# Editing a minibinder against a YbjN domain-containing protein

The target, a YbjN domain-containing protein from Rhodobacterales: MLKTILATGLALSPLAASAQMVNAEDPERLAQIIRAEGYPVEVGTDNVGDPKITGKIRGTTFNVFFYDCTDNRNCLTLQFQAAYDVPNGISLERANQWNMDRRYASVYLDAEYDPFLEMDLNIDYDVTEENFLDNFLIWANVIGEFEDFINW

The starting design, an 80-residue minibinder: DETIKVRIEIEVVDDDDDDDDDEETIVLNFDLTKLAKEMGKLGLYKLLFDIQDYLDDKYEVNGDEIDEAFATVYKEVAKL

Predicted complex (target, then binder):
């Protein structure tokens, strides 16, 4: 007698179509992800023609520099940066304390002892949109923490 | 009509003097659908960026309030 094997395949609807990937090759797509969270950004270029995103978090202007580009396009990596014009700057000891105690973003000082807060992000070989957004939100939080740290 | 309009109200302190803590309310009304049609979505983002940048500069102590209000506008533009 025939044995009927009823296999109900319900594994046909994976959420693979929901996994959207991004990288540094499409600056406007990255900007759109940031804007959808309510943060103002615009896409421009830096002084050598590479893409740059400029934005604001809590009134602070920040940049996202695009690096490892080919012909000013198809970039591989990002750097978030915020610069602060602090009257009289901060001390090297204060900057080192931040770097010793904090993750994600580091700080360096220029010749006027003004701090530059930086966070690198390598998204070569793509990341999910959620991963990019999560890294941006980490940056936004670090800006708040650094501004409290320097009493900005 | 399928027009997206956003009104934001921002309470600010005019800090262009020493200790003059005059409270003001800024009211902005945006017809986002019309603006996006006239200038394009990217042009609208640039306009909003410039307005927010001006307000952040003018009302430095209110950066959080300004950013929170404009977050609503940016989220609505993203839907267009």
């Amino acid at each position: 007698m025939l044995k009927t094997i009823l296999a109900t395949g319900l594994a046909l609807s994976p959420l693979a179509a929901s996994a959207q990937m991004v990288n540094a090759e499409d600056p406007e797509r990255l900007a759109q992800i940031i804007r959808a969270e309510g943060y103002p950004v615009e896409v421009g270029t830096d002084n050598v023609g590479d893409p740059k995103i400029t934005g604001k978090i809590r009134g602070t202007t920040f940049n996202v520099f695009f690096y490892d580009c080919t012909d000013n396009r198809n970039c591989l990596t990002l750097q978030f940066q915020a610069a602060y014009d602090v009257p009289n700057g901060i001390s090297l000891e204060r900057a080192n304390q931040w770097n010793m105690d904090r993750r994600y973003a580091s700080v360096y000082l220029d010749a006027e002892y003004d701090p530059f807060l930086e966070m690198d992000l390598n998204i070569d070989y793509d990341v999910t949109e959620e991963n990019f957004l999560d890294n941006f939100l980490i940056w936004a939080n670090v800006i708040g923490e650094f501004e409290d740290f320097i009493n900005w | 009509d399928e027009t997206i309009k956003v009104r934001i109200e921002i309470e600010v302190v005019d800090d262009d003097d020493d200790d003059d803590d005059d409270e003001e309310t800024i009211v902005l009304n945006f017809d986002l659908t019309k603006l996006a049609k006239e200038m394009g979505k990217l042009g609208l983002y640039k306009l909003l960026f410039d307005i927010q940048d001006y307000l952040d500069d003018k009302y430095e102590v209110n950066g959080d309030e300004i950013d929170e209000a404009f977050a609503t506008v940016y989220k609505e533009v993203a839907k267009l």

The site on the target combined helical residues (E28, R35 to E37), strand residues (V41, E42, T54 to I57) and loops (G38 to P40, R58, G59). The binder covered it with helix 2, whose F49 lay across the strands, and helix 3, which ran along the loops. All structures and binding effects here are model predictions, and experiments might show something different.

## Helices 2 and 3 across the site

The first candidate, Y45→R + D56→Y + A78→R, ranked worse than the starting design. Binder Y45 had rested against target R35, D56 against target K56, and A78 against target A36. The candidate could not be placed reliably, so its contacts were unknown. Bringing arginines near target R35 may have caused repulsion, but no edit was tested alone.

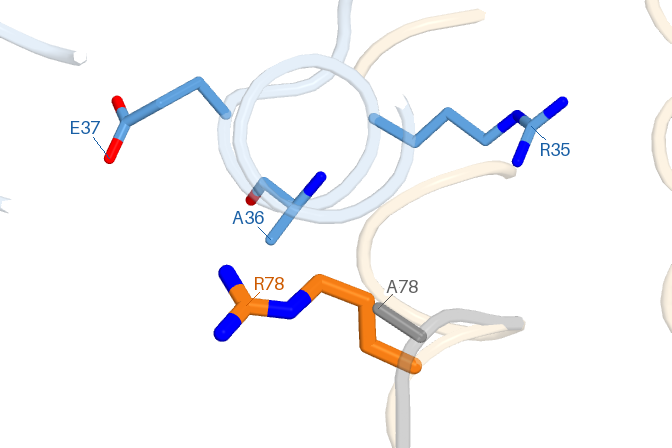
A78→R overlaid on the earlier pose near target R35, A36 and E37, with the old side chain gray, the new one orange and target residues blue. Only one of the repeated predictions is pictured each time, with dashes for its possible hydrogen bonds; the text goes by what most predictions agree on, which may be fewer bonds.

K46→R + D67→Y + A71→V gave a predicted loss and an uncertain binding mode. Binder K46 had formed a salt bridge with target E42, D67 had hydrogen-bonded to the backbone of target R58 and G59, and A71 had sat against target G38. Arginine kept the charge, so the likelier problems were the missing carboxylate at 67 or the added bulk at 71.

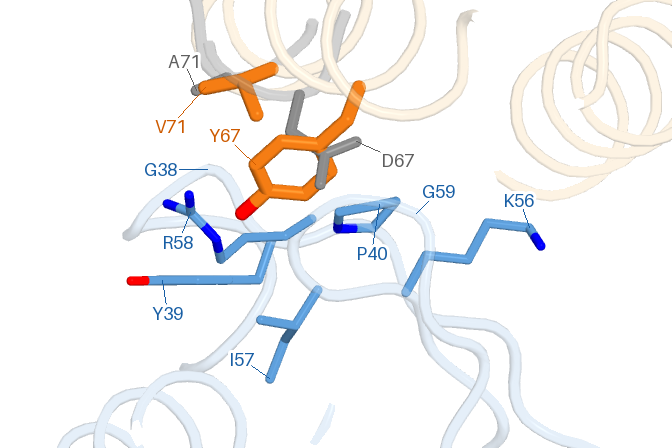
D67→Y and A71→V beside target G38 to P40 and K56 to G59.

L42→I + Q52→R + G63→S was disfavored by the calculation. Binder L42 had touched target E28 and Q52 had touched target P40, while G63 had no steady partner. No dependable pose emerged. Isoleucine suits a helix less well than leucine, and arginine added charge beside a nonpolar ring; either might have contributed.

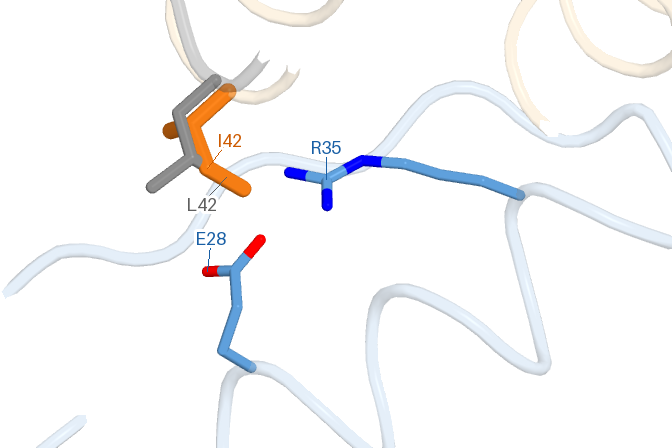
L42→I superimposed on the earlier pose, with target E28 and R35.

K46→M alone made a poorer predicted binder, again without a settled pose. Methionine has roughly lysine's reach but cannot form its salt bridge with target E42, which suggested that a polar or positive side chain was useful here. The starting design remained the current lead.

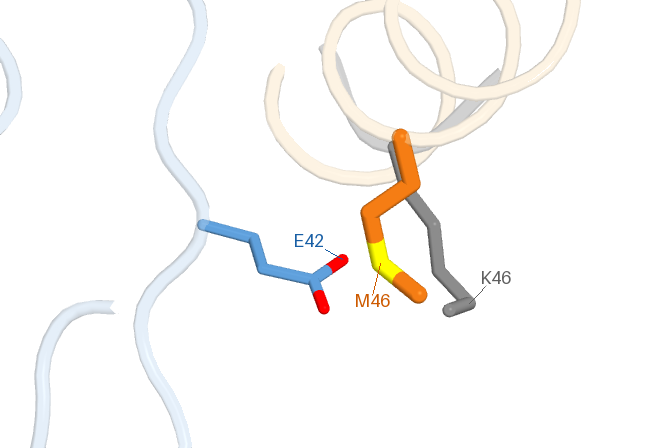
K46→M next to target E42.

## Around target K56, R58 and G59

D64→S brought a large predicted gain and became the current lead. Binder D64 had formed a salt bridge with target R58, whereas serine only grazed that residue. Elsewhere, binder F49 gained contact with target K56 and D67 with target I57, while D53 stopped packing against target K56 and D67 lost its hydrogen bond to target G59.

An exposed salt bridge can be worth little, because both charges also interact well with water. The smaller, neutral serine may have let the helices settle better, or eased repulsion within this very acidic binder.

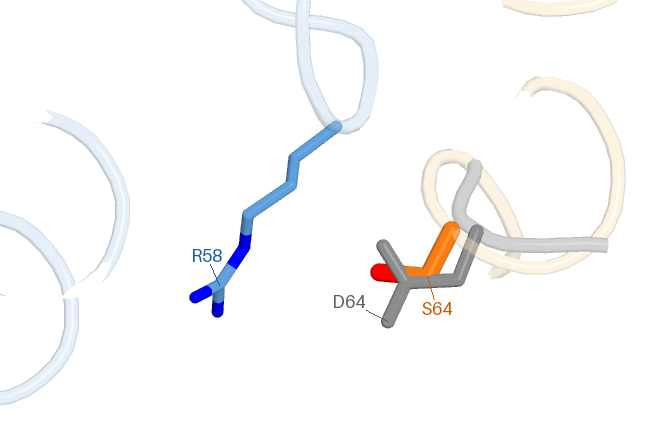
D64→S beside target R58.

With D56→L, predicted binding was much weaker. In the current lead, binder D56 lay against target K56 and G59 and formed a salt bridge with the lysine. Leucine could not keep that bridge, and the complex had no reliable pose. In this sequence, nonpolar contact apparently did not make up for the lost charge pair.

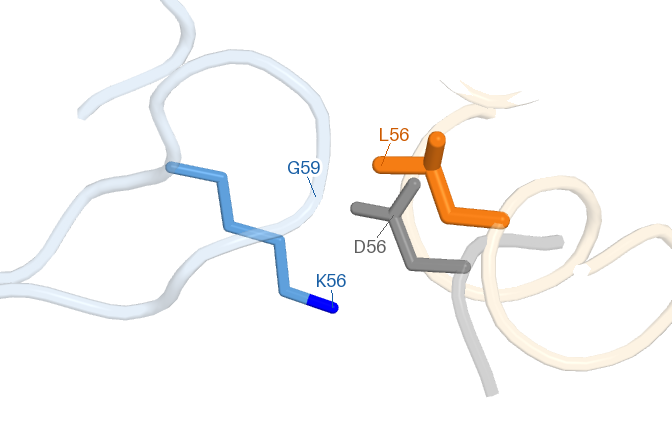
D56→L with target K56 and G59.

G63→D ranked far worse. Binder G63 had only brushed target R58 and G59. Aspartate packed against R58, but binder D56 lost contact with target G59 and D67 with target I57. On this background, the new side chain seemed to gain one contact at its neighbors' expense.

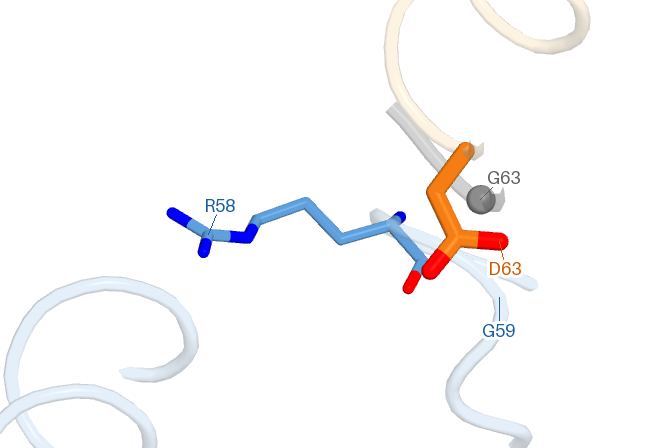
G63→D facing target R58 and G59.

G63→A also gave a predicted loss, though a smaller one. Alanine made faint contact with target G59 alone. Binder D67 recovered its hydrogen bond to the G59 backbone but left target I57, and F49 left target G55. Alanine usually stabilizes a helix, yet here even a methyl group may have shifted the fit.

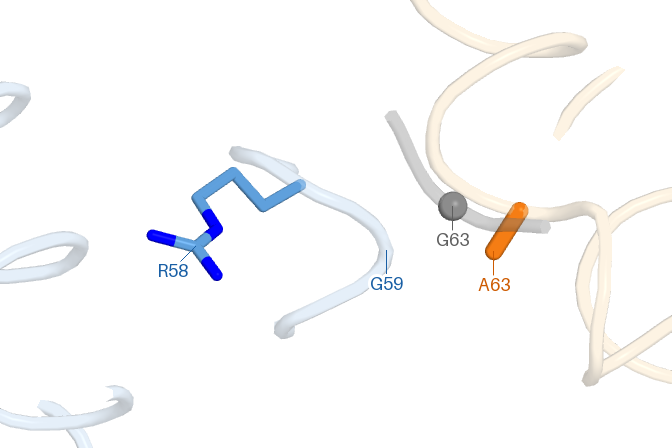
G63→A near target R58 and G59.

D56→I + G63→K + A71→M was strongly disfavored by the calculation and could not be positioned with confidence. It removed the salt bridge to target K56, put a positive charge near target R58, and replaced the small alanine against target G38 with a long side chain. Each was a plausible cost, and their shares could not be separated.

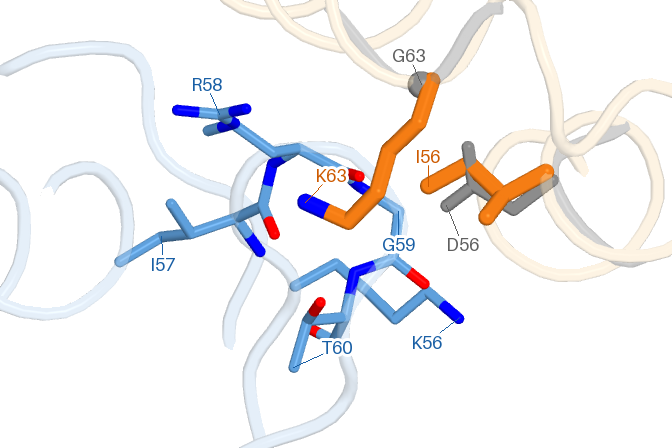
G63→K and D56→I laid over the earlier pose, with target K56 to T60.

## From target E37 and P40 to the strands

Q52→H + D56→V + K75→F made a much poorer predicted binder, with no trustworthy pose. Binder Q52 had contacted target P40, and K75 had lain along target E37 and G38. The candidate gave up both the negative charge facing target K56 and the positive charge near target E37, perhaps without gaining useful packing in return.

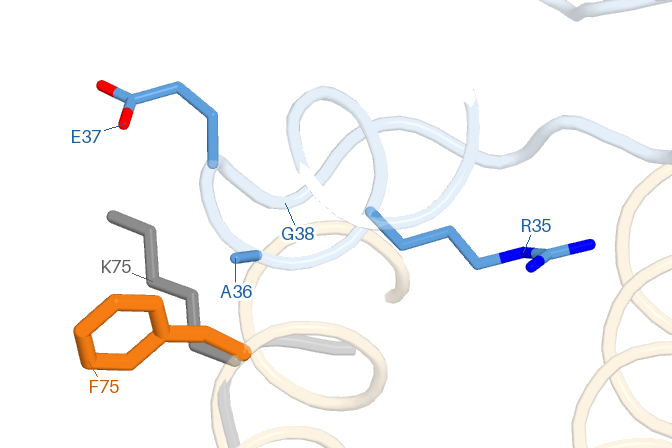
K75→F placed on the earlier pose, alongside target R35 to G38.

Q52→M + D56→L + K75→R ranked better and became the current lead, keeping S64. Binder M52 retained glutamine's contact with target P40 and also reached target K56. L56 packed against target K56 and G59 without the old salt bridge. R75 skimmed target R35 to G38, where lysine had packed on E37 and G38.

D56→L had been a large predicted loss alone, so its effect depended on the accompanying edits. Lysine has a long hydrocarbon stem, and M52 and L56 may together have formed a nonpolar patch around that of target K56. The part played by binder R75 was not isolated.

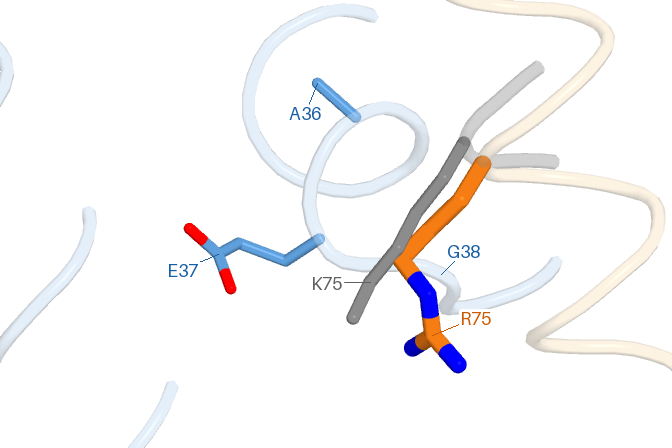
K75→R beside target A36, E37 and G38.

L56→E + D67→G + Y74→G produced a large predicted loss and left the pose unresolved. Binder L56 had covered target K56 and G59, D67 had packed on target I57 and R58 and hydrogen-bonded to the loop backbone, and Y74 had spanned target R35 and G38 to P40. Glutamate could in principle pair with the lysine, but the glycines removed well-connected side chains and probably loosened helix 3.

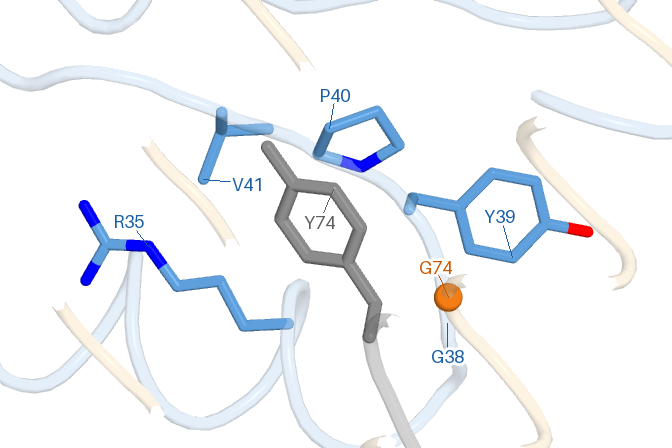
Y74→G with target R35 and G38 to V41.

Predicted binding was far weaker for M52→Q + G63→D + I66→L, which had no convincing placement. Binder M52 had bridged target P40 and K56, G63 had lightly touched target R58 and G59, and I66 had no steady target contact. Restoring glutamine left L56 without its methionine neighbor. That fitted the idea of a cooperating pair, although the other edits prevented a clean test.

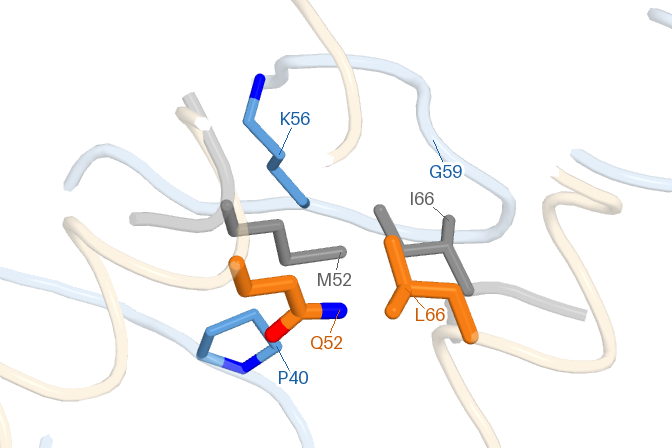
M52→Q and I66→L, shown with target P40, K56 and G59.

L42→V + F49→L + G63→K ranked much worse, and its pose was uncertain. Binder L42 and G63 had been peripheral, but F49 had stretched over target P40 to E42 and T54 to K56. Leucine probably could not cover that surface as a flat ring did. Lysine near target R58 was another possible cause.

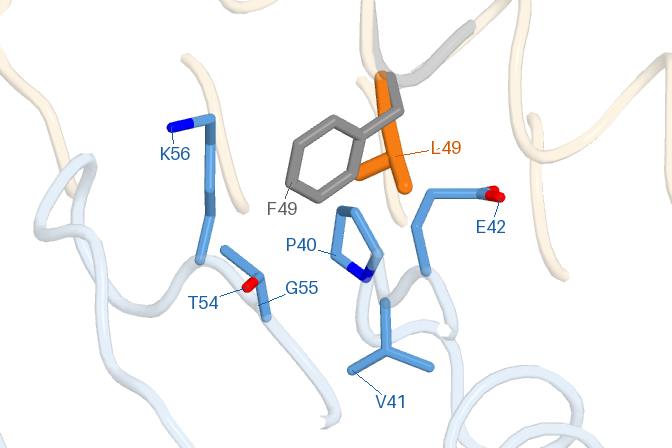
F49→L overlaid on the earlier pose, with target P40 to E42 and T54 to K56.

## Helix 3 and the target's R58 loop

A69→Q was heavily disfavored by the calculation, which found no dependable pose. Binder A69 had no steady contact with the target, so the interface did not explain the result. The larger polar side chain may have disturbed the binder's own packing.

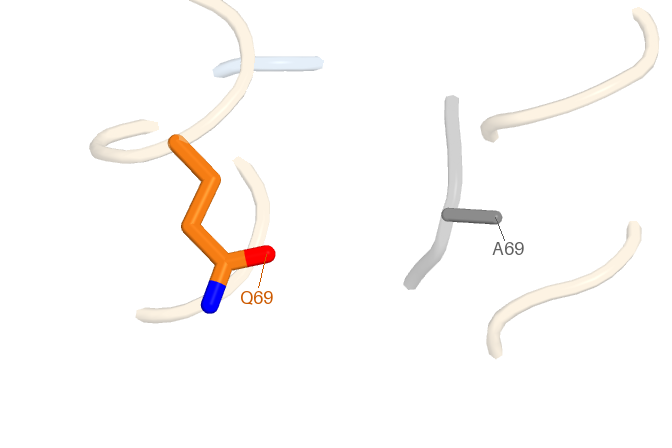
A69→Q superimposed on the earlier pose, with no target residue close enough to be drawn.

G63→D, now made on the lead carrying M52, L56 and R75, ranked about the same and was not kept. Aspartate again packed against target R58, where glycine had made only slight contact, but this time no other contacts were lost. The newer interface seemed to tolerate an edit that had earlier been costly.

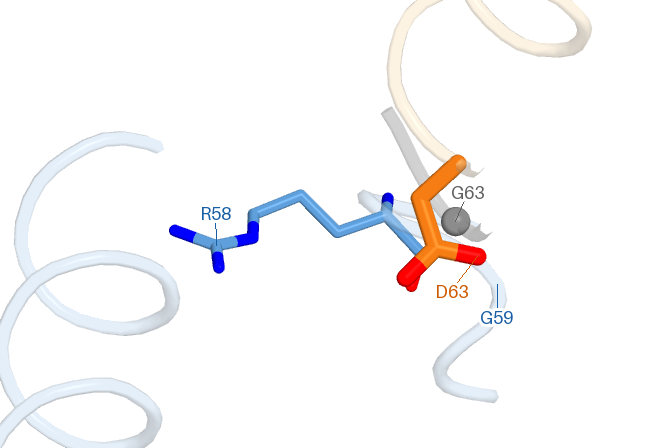
G63→D adjacent to target R58 and G59.

L42→Y + S64→R + D67→L gave a large predicted loss. Binder Y42 packed against target E28 and Q32, more firmly than leucine had met E28 and R35. However, R64 had no steady partner where serine had grazed target R58. L67 still touched R58 but lacked aspartate's backbone hydrogen bonds and its contact with target I57. Binder F49 also lost target T54, and L56 lost target G59. The extra packing at the edge probably could not offset a looser hold on the loop.

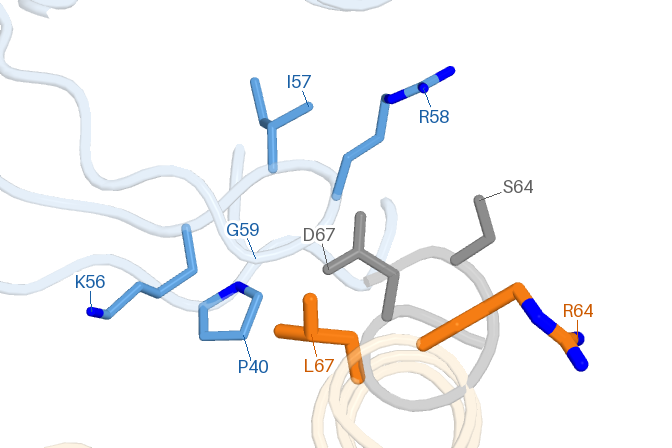
D67→L and S64→R with target P40 and K56 to G59.

## What the target wants from a binder

The best design carried Q52→M + D56→L + D64→S + K75→R. It ranked far better than the start and had a confidently predicted interface.

Its sequence: DETIKVRIEIEVVDDDDDDDDDEETIVLNFDLTKLAKEMGKLGLYKLLFDIMDYLLDKYEVNGSEIDEAFATVYREVAKL

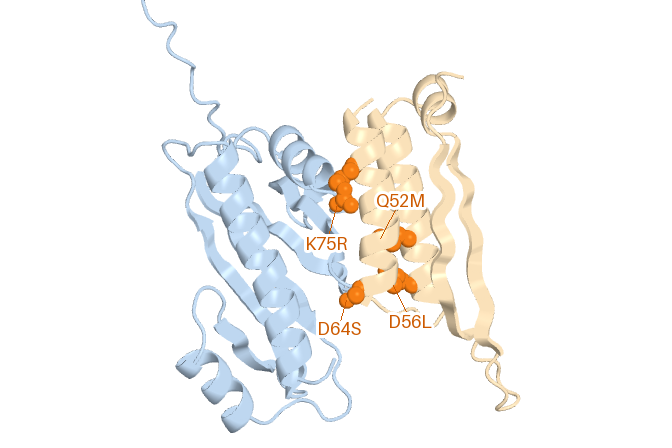
The whole final complex, with the target pale blue, the binder pale orange and the side chains that differ from the start as orange spheres.

The predictions favored an interface built on binder F49, an aromatic ring over target P40 and the strands; Y74, another over target R35 and G38 to P40; and D67, a carboxylate accepting backbone hydrogen bonds from target R58 and G59. These roles were inferred from contacts and combined edits. Binder Y45 against target R35 and the small A71 and A78 against target G38 and A36 completed the surface.

Around target K56, the calculation favored nonpolar M52 and L56, introduced together with R75, while binder D53 supplied a salt bridge. Lysine was preferred to methionine at binder position 46, near target E42, where the final contact was a backbone hydrogen bond. The clearest single predicted gain came from a small, neutral serine at binder position 64, and nothing tried at 63 improved on glycine.

The predictions argued against removing the charge at binder position 56 in isolation and against replacing A69 with glutamine. Less directly, they also disfavored new positive charges near target R58 and the loss of binder F49, D67 or Y74.